# Modifying a minibinder against serine acetyltransferase

The target was serine acetyltransferase from Bradyrhizobium cytisi.

Target sequence: MSTARTIVDADIARWQKVGETDKHGLGAAFFALTKKEEFRSVLYYRMPACRAFAWLMGRGAPALYLNTPNIGPGLYLQHGFATVVTAKSIGRNCLINQQVTIGYRGFDKAPHIGDNVSIRAGAKILGDVTIGDNSVIGAGAVVIRSVPPDCVVVGNPAVIVRRNGVKCREAL

Starting binder: SLDFFDYLAGLSPEELKKVRQFFQFRMIIYPDYMPEAFGGRKNVGYTAEEVRARIRELVGDDVDEEILELLLEEYEQ

Predicted complex (target, then binder):
Amino acid sequence: MSTARTIVDADIARWQKVGETDKHGLGAAFFALTKKEEFRSVLYYRMPACRAFAWLMGRGAPALYLNTPNIGPGLYLQHGFATVVTAKSIGRNCLINQQVTIGYRGFDKAPHIGDNVSIRAGAKILGDVTIGDNSVIGAGAVVIRSVPPDCVVVGNPAVIVRRNGVKCREAL
Amino acid sequence: SLDFFDYLAGLSPEELKKVRQFFQFRMIIYPDYMPEAFGGRKNVGYTAEEVRARIRELVGDDVDEEILELLLEEYEQ
Repeated sequence: MSTARTIVDADIARWQKVGETDKHGLGAAFFALTKKEEFRSVLYYRMPACRAFAWLMGRGAPALYLNTPNIGPGLYLQHGFATVVTAKSIGRNCLINQQVTIGYRGFDKAPHIGDNVSIRAGAKILGDVTIGDNSVIGAGAVVIRSVPPDCVVVGNPAVIVRRNGVKCREAL
Repeated sequence: SLDFFDYLAGLSPEELKKVRQFFQFRMIIYPDYMPEAFGGRKNVGYTAEEVRARIRELVGDDVDEEILELLLEEYEQ
């Protein structure tokens, strides 16, 4: 199975599962293509040649910029508009809401985002930080320091309010 | 980035039929219309049943029913 097949099929499966459709395989893919402009953005990011068919398939989500060279399979973009995704890398199965900024803080420093990270609406993740696996970046959070795995962070400046499922309040 | 043709080369004949018919049916459904995402207008002069009949007439017996139903749901929206 080609690398393209492996990654794109994983995206389709994620969008089928999170999108709660009973369709499978390419049926799920075409469901997402017709219903979800954000899925069209993921497809065009993965396979830029598909943009030649945008007049039949549809435009991607407005003001959504996937400027990250290595995004792992299963990226899910819920609402997705007005979002800039500029990271060094992003792991598998991440979820990114609308109005999110992932990008530089100062000169040439960009984040590393792990696996299974959820980044909620309006969050900002800036600079040379690492977001640990399975962590949730709360809506509107401003993250300028690294986040350990299995944490929920909120606020500006962001603080840990849940670690390993247990409520807390810890500085980063 | 990934190679679109490498993706297509990995598809079975039945999967390739779904890809082909998805585009084919959209071109039949919207001959004078581009979806709003393309700046066009949907065709409001025909019922979904008339569109279904037109697709079956033009394509014949080998219609993928899952793709047809999906696109007719889109048409009715």

All structures and binding effects here were computed rather than measured.

## 1. F23R/E36P

The starting binder served as the template, meaning the best design so far. Its F23, in helix 2, rested against target L56 and M57, while loop residue E36 had no steady contact.

What F23R/E36P did to predicted binding was weaken it. R23 kept only L56, P36 stayed off the target, and binder M27 lost L56. A charged side chain probably suited this greasy patch poorly, though the proline may have contributed.

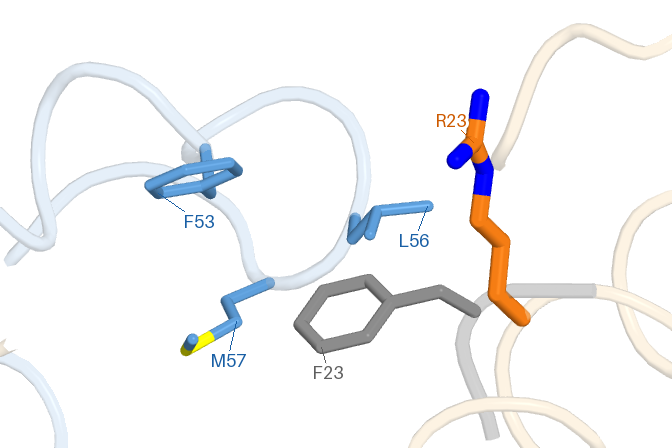
F23R near target F53, L56 and M57, with the old side chain gray, the new one orange and target residues blue. The close-ups each come from a single predicted structure, whose polar contacts are dashed; the text follows the consensus of the predictions, so the two can differ.

## 2. F22L/F23S

This step replaced neighboring rings in helix 2: F22, which lay on target F30, and F23, on target L56 and M57.

The predicted outcome, relative to the template, was a large loss. No reliable bound arrangement emerged. Shrinking both side chains presumably removed too much hydrophobic surface.

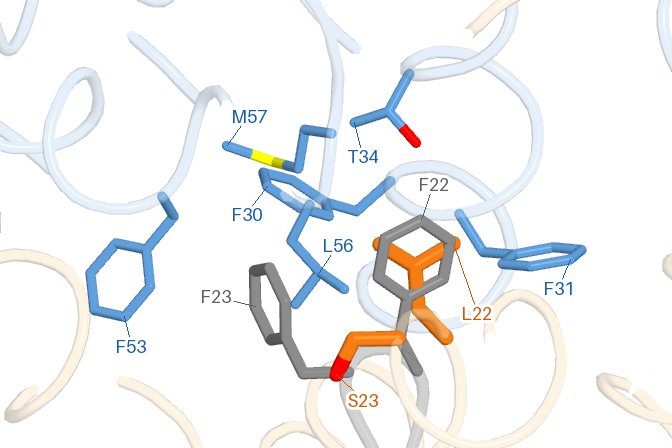
F22L/F23S with target F30, T34, L56 and M57.

## 3. S1M/L2P

At the binder's N-terminus, S1 touched target P48. L2 nestled against target A4, I7 and R46, making a backbone-to-backbone hydrogen bond with R46.

The variant's computed affinity was much lower than the template's. M1 moved to target A49, and P2 held no steady contact. Proline lacks both leucine's reach and a backbone NH, so L2P is the likelier cause, although it was not tested alone.

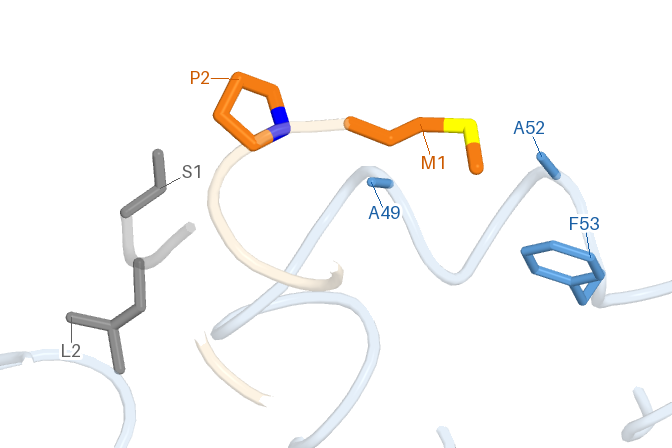
S1M/L2P near target A49, A52 and F53, with the old binder laid onto the new pose.

## 4. G10K/F23Y

Binder G10, in helix 1, hydrogen-bonded through its backbone to target R5, and F23 covered target L56 and M57.

With these replacements, predicted binding was severely compromised. K10 kept the bond and reached target S2, while Y23 kept its partners and added target F53. The contacts do not explain the drop. Lysine near R5, or a hydroxyl in a nonpolar patch, might have been costly.

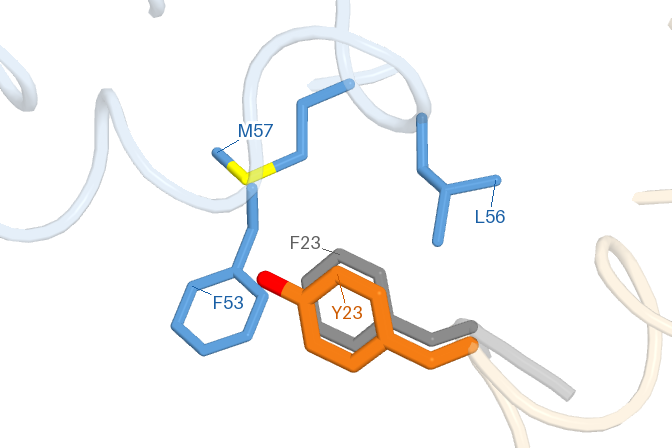
F23Y beside target F53, L56 and M57.

## 5. S1R/Y7D

Binder S1 touched target P48. Y7, in helix 1, fitted among target A4, R5, V8 and M47 and hydrogen-bonded to D9.

Once the binder took on S1R/Y7D, its modelled engagement was greatly impaired, and it could not be placed with confidence. Aspartate probably failed to fill the ring's space and may have been repelled by target D9. The share due to S1R is unknown.

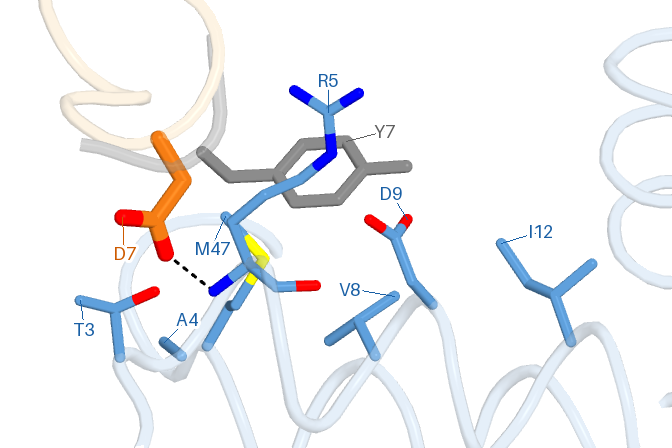
Y7D among target A4, R5, V8, D9 and M47.

## 6. L2Q/Y7G

Binder L2 and Y7 both leaned on target A4, with L2 also reaching I7 and R46, and Y7 reaching R5, V8, D9 and M47.

Introducing L2Q/Y7G brought a steep decline in predicted binding, with no dependable pose. Making one anchor polar and deleting the other's side chain likely undid this end of the interface. Glycine may also have loosened helix 1.

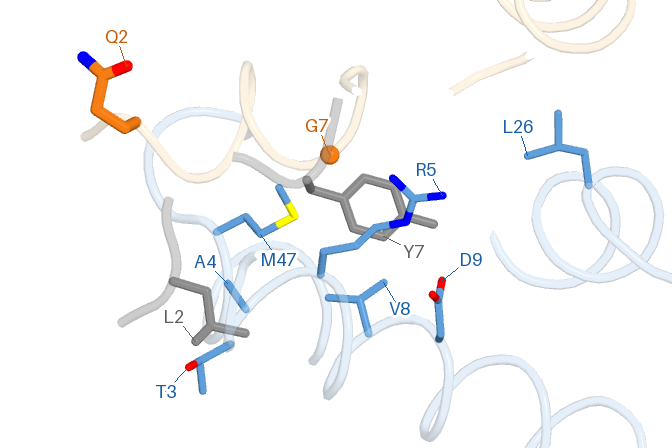
L2Q/Y7G with target A4, R5, V8 and M47.

## 7. V19A/L71E

Binder V19, in helix 2, touched target F30. L71, in helix 4, had no lasting contact.

The pair left predicted binding about as it was, so the template stayed. A19 still met F30, binder K18 joined it there, and E71 remained off the target. A small side chain apparently sufficed at position 19.

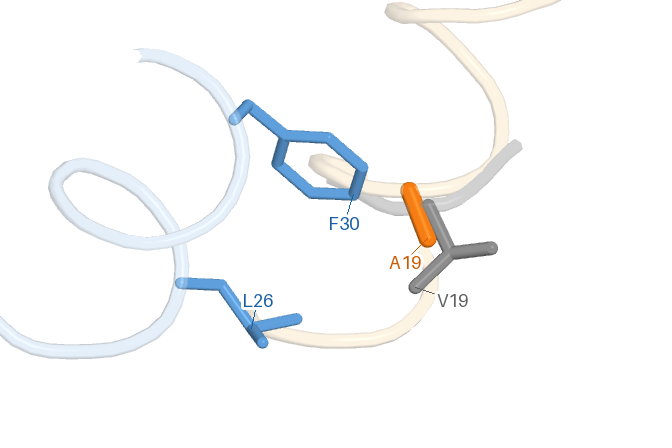
V19A next to target L26 and F30.

## 8. F22K/A37K

Binder F22 sat on target F30, and the backbone of loop residue A37 hydrogen-bonded to target R59.

Against the template, the computed result was a heavy loss, and the complex had no convincing pose. Lysine was plausibly a poor substitute for a ring against F30, though a positive charge near R59 could also have hurt.

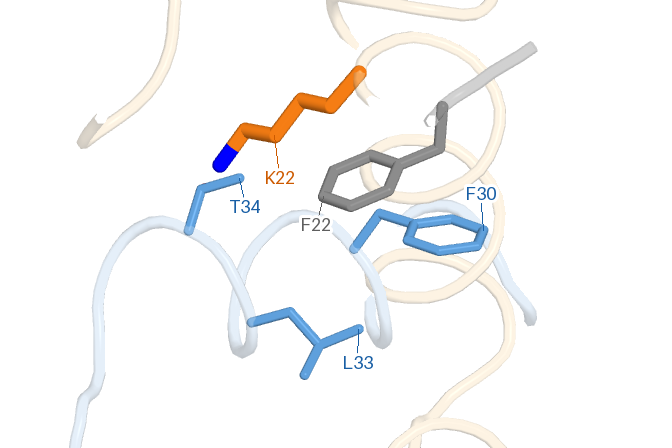
F22K near target F30, L33 and T34, with the variant laid onto the earlier design's pose.

## 9. S1P/F22Y

In the template, S1 contacted target P48 and F22 contacted target F30.

This variant's predicted affinity was higher, and it became the template. P1 stayed on P48. Y22 kept F30, added target L33 and hydrogen-bonded to target T34. Tyrosine seemingly preserved the aromatic packing while offering a hydroxyl to a polar neighbor, but proline may share the credit.

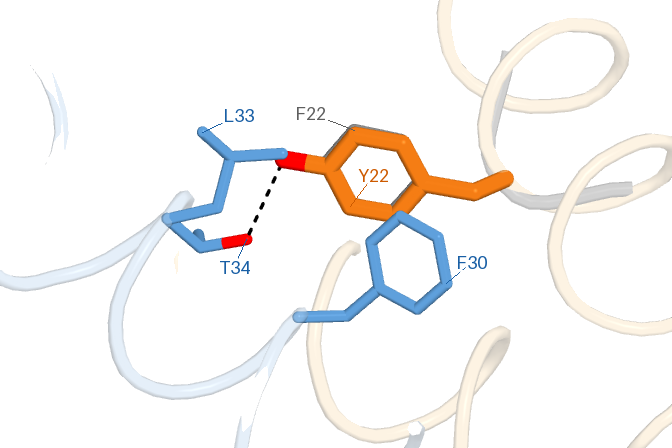
F22Y against target F30, L33 and T34.

## 10. D6Y/L11M

Binder D6, in helix 1, only grazed target S2 and A4. L11, in the following loop, rested on target R5 and L26.

With both replaced, predicted binding was compromised. Y6 just brushed S2, and M11 only skimmed R5 and L26. Binder P1 also lost target P48, and L2 lost A4 and I7, suggesting that the N-terminal segment had loosened.

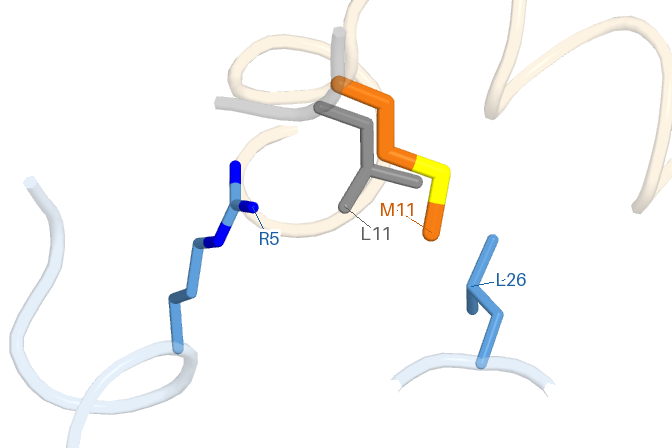
L11M beside target R5 and L26.

## 11. L70Y/L71T

In binder helix 4, L70 sat against target F30, F31 and T34, while L71 made only glancing contact with T34.

The binder's expected engagement was sharply impaired. Y70 kept F30 and F31, left T34, reached target K23 and G27, and hydrogen-bonded to the G27 backbone. T71 had no steady contact. Despite its added contacts, tyrosine may have been too bulky, or threonine may have destabilized the helix.

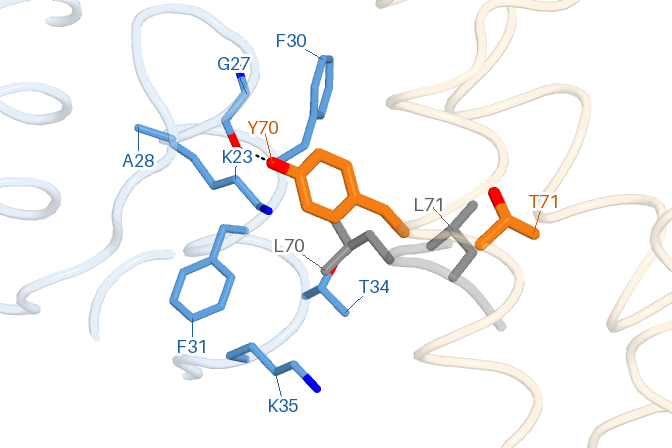
L70Y/L71T with target K23, G27, F30, F31 and T34.

## 12. Y7F/Y22L

Both binder tyrosines combined packing with a hydrogen bond: Y7 to target D9, and Y22 to target T34.

Introducing these replacements gave a large decline in computed binding. F7 kept its packing partners but not the bond. L22 retained only target F30, and binder L70 lost T34. As in step 2, losing the ring at 22 probably mattered, though neither step isolated it.

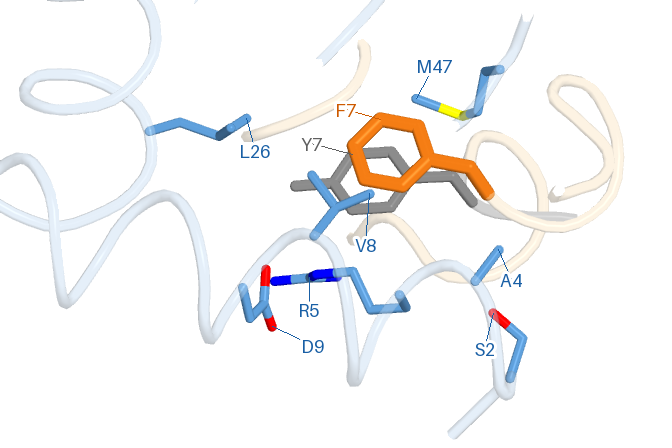
Y7F among target A4, R5, V8, D9 and M47.

## 13. R26M/F38L

Binder R26, in helix 2, lay against target L56 and hydrogen-bonded to its backbone. Loop residue F38 touched target W55.

These replacements did little to predicted binding and were not kept. M26 still met L56, L38 had no steady contact, and the bond from binder Y22 to target T34 disappeared. The lost contacts were either dispensable or offset by a new salt bridge between binder E74 and target K35.

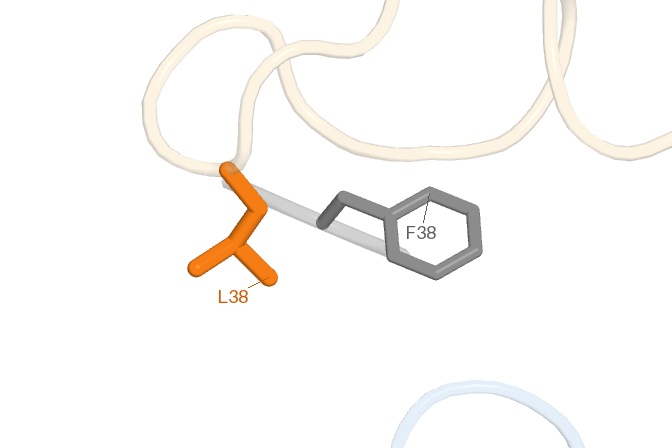
F38L, with the old binder laid onto the new pose and no target residue close enough to draw.

## 14. Y30K/P31F

Neither Y30 nor P31, in binder helix 2, had a steady contact with the target.

The predicted outcome was a gain, making this the new template. K30 lay along target W55 and L56, and F31 met W55. Phenylalanine offered a ring to the tryptophan, and removing proline may have regularized the helix, extending the hydrophobic interface.

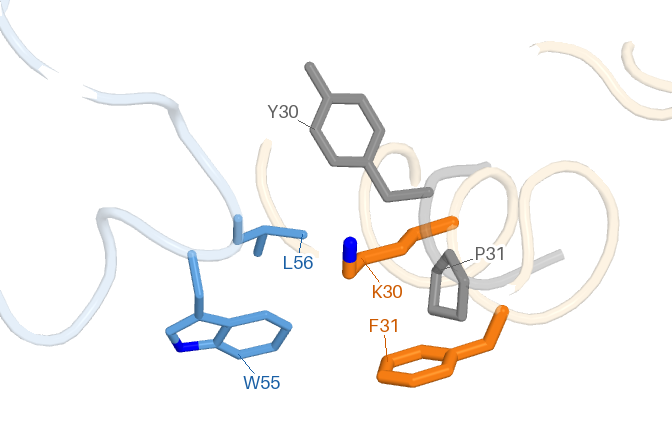
Y30K/P31F against target W55 and L56.

## 15. L11Y/V19M

Binder L11 rested on target R5 and L26, and V19 on target F30.

The variant's computed affinity was about the same, so the template stood. Y11 kept both partners and hydrogen-bonded to R5, while M19 added L26. However, binder Y7 and G10 lost their bonds to target D9 and R5, respectively, so gains and losses may have cancelled.

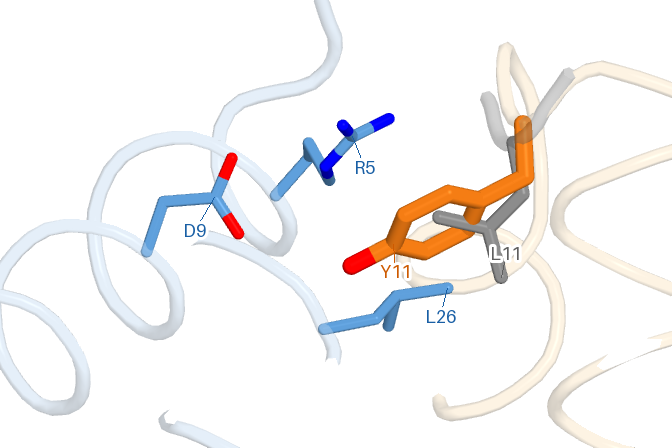
L11Y near target R5, D9 and L26.

## 16. L11R/K30Y

Binder L11 touched target R5 and L26, while K30 lay on target W55 and L56.

With L11R/K30Y, predicted binding was essentially untouched, and neither was kept. R11 formed a salt bridge with target D9, perhaps offset by its closeness to the like-charged R5. Y30 touched the same residues as lysine, hinting that P31F mattered more in step 14.

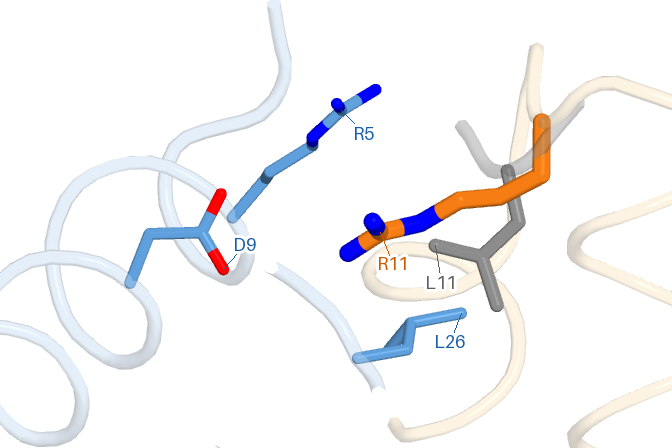
L11R near target R5, D9 and L26.

## What the target wants

The best design came from step 14 and carried S1P/F22Y/Y30K/P31F. Its interface was modelled with confidence, and its predicted binding was far better than the starting binder's.

Final binder: PLDFFDYLAGLSPEELKKVRQYFQFRMIIKFDYMPEAFGGRKNVGYTAEEVRARIRELVGDDVDEEILELLLEEYEQ

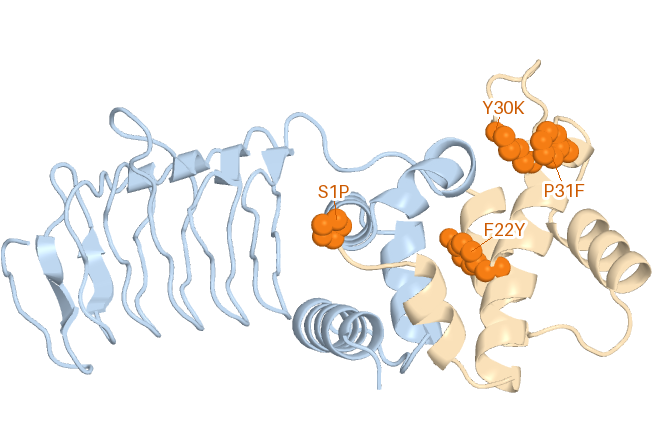
The final complex, with the target pale blue, the binder pale orange and side chains that differ from the start as orange spheres.

The predictions favored a largely hydrophobic interface, although paired replacements leave each position's role an inference. Near the binder's N-terminus, they favored leucine at 2 against target A4, I7 and R46, and tyrosine at 7 against V8, D9 and M47. Around target F30, they favored a ring at binder position 22, preferably tyrosine, and leucine at 70. The target's W55, L56 and M57 patch suited phenylalanines at binder positions 23 and 31, with lysine or tyrosine at 30.

Binder positions 19, 26 and 38 tolerated the changes tried, and 11 accepted tyrosine or arginine. The predictions argued against proline at 2, extra bulk at 70, and shrinking or charging the anchors at 7, 22 and 23. Added polar contacts alone did not reliably improve predicted binding.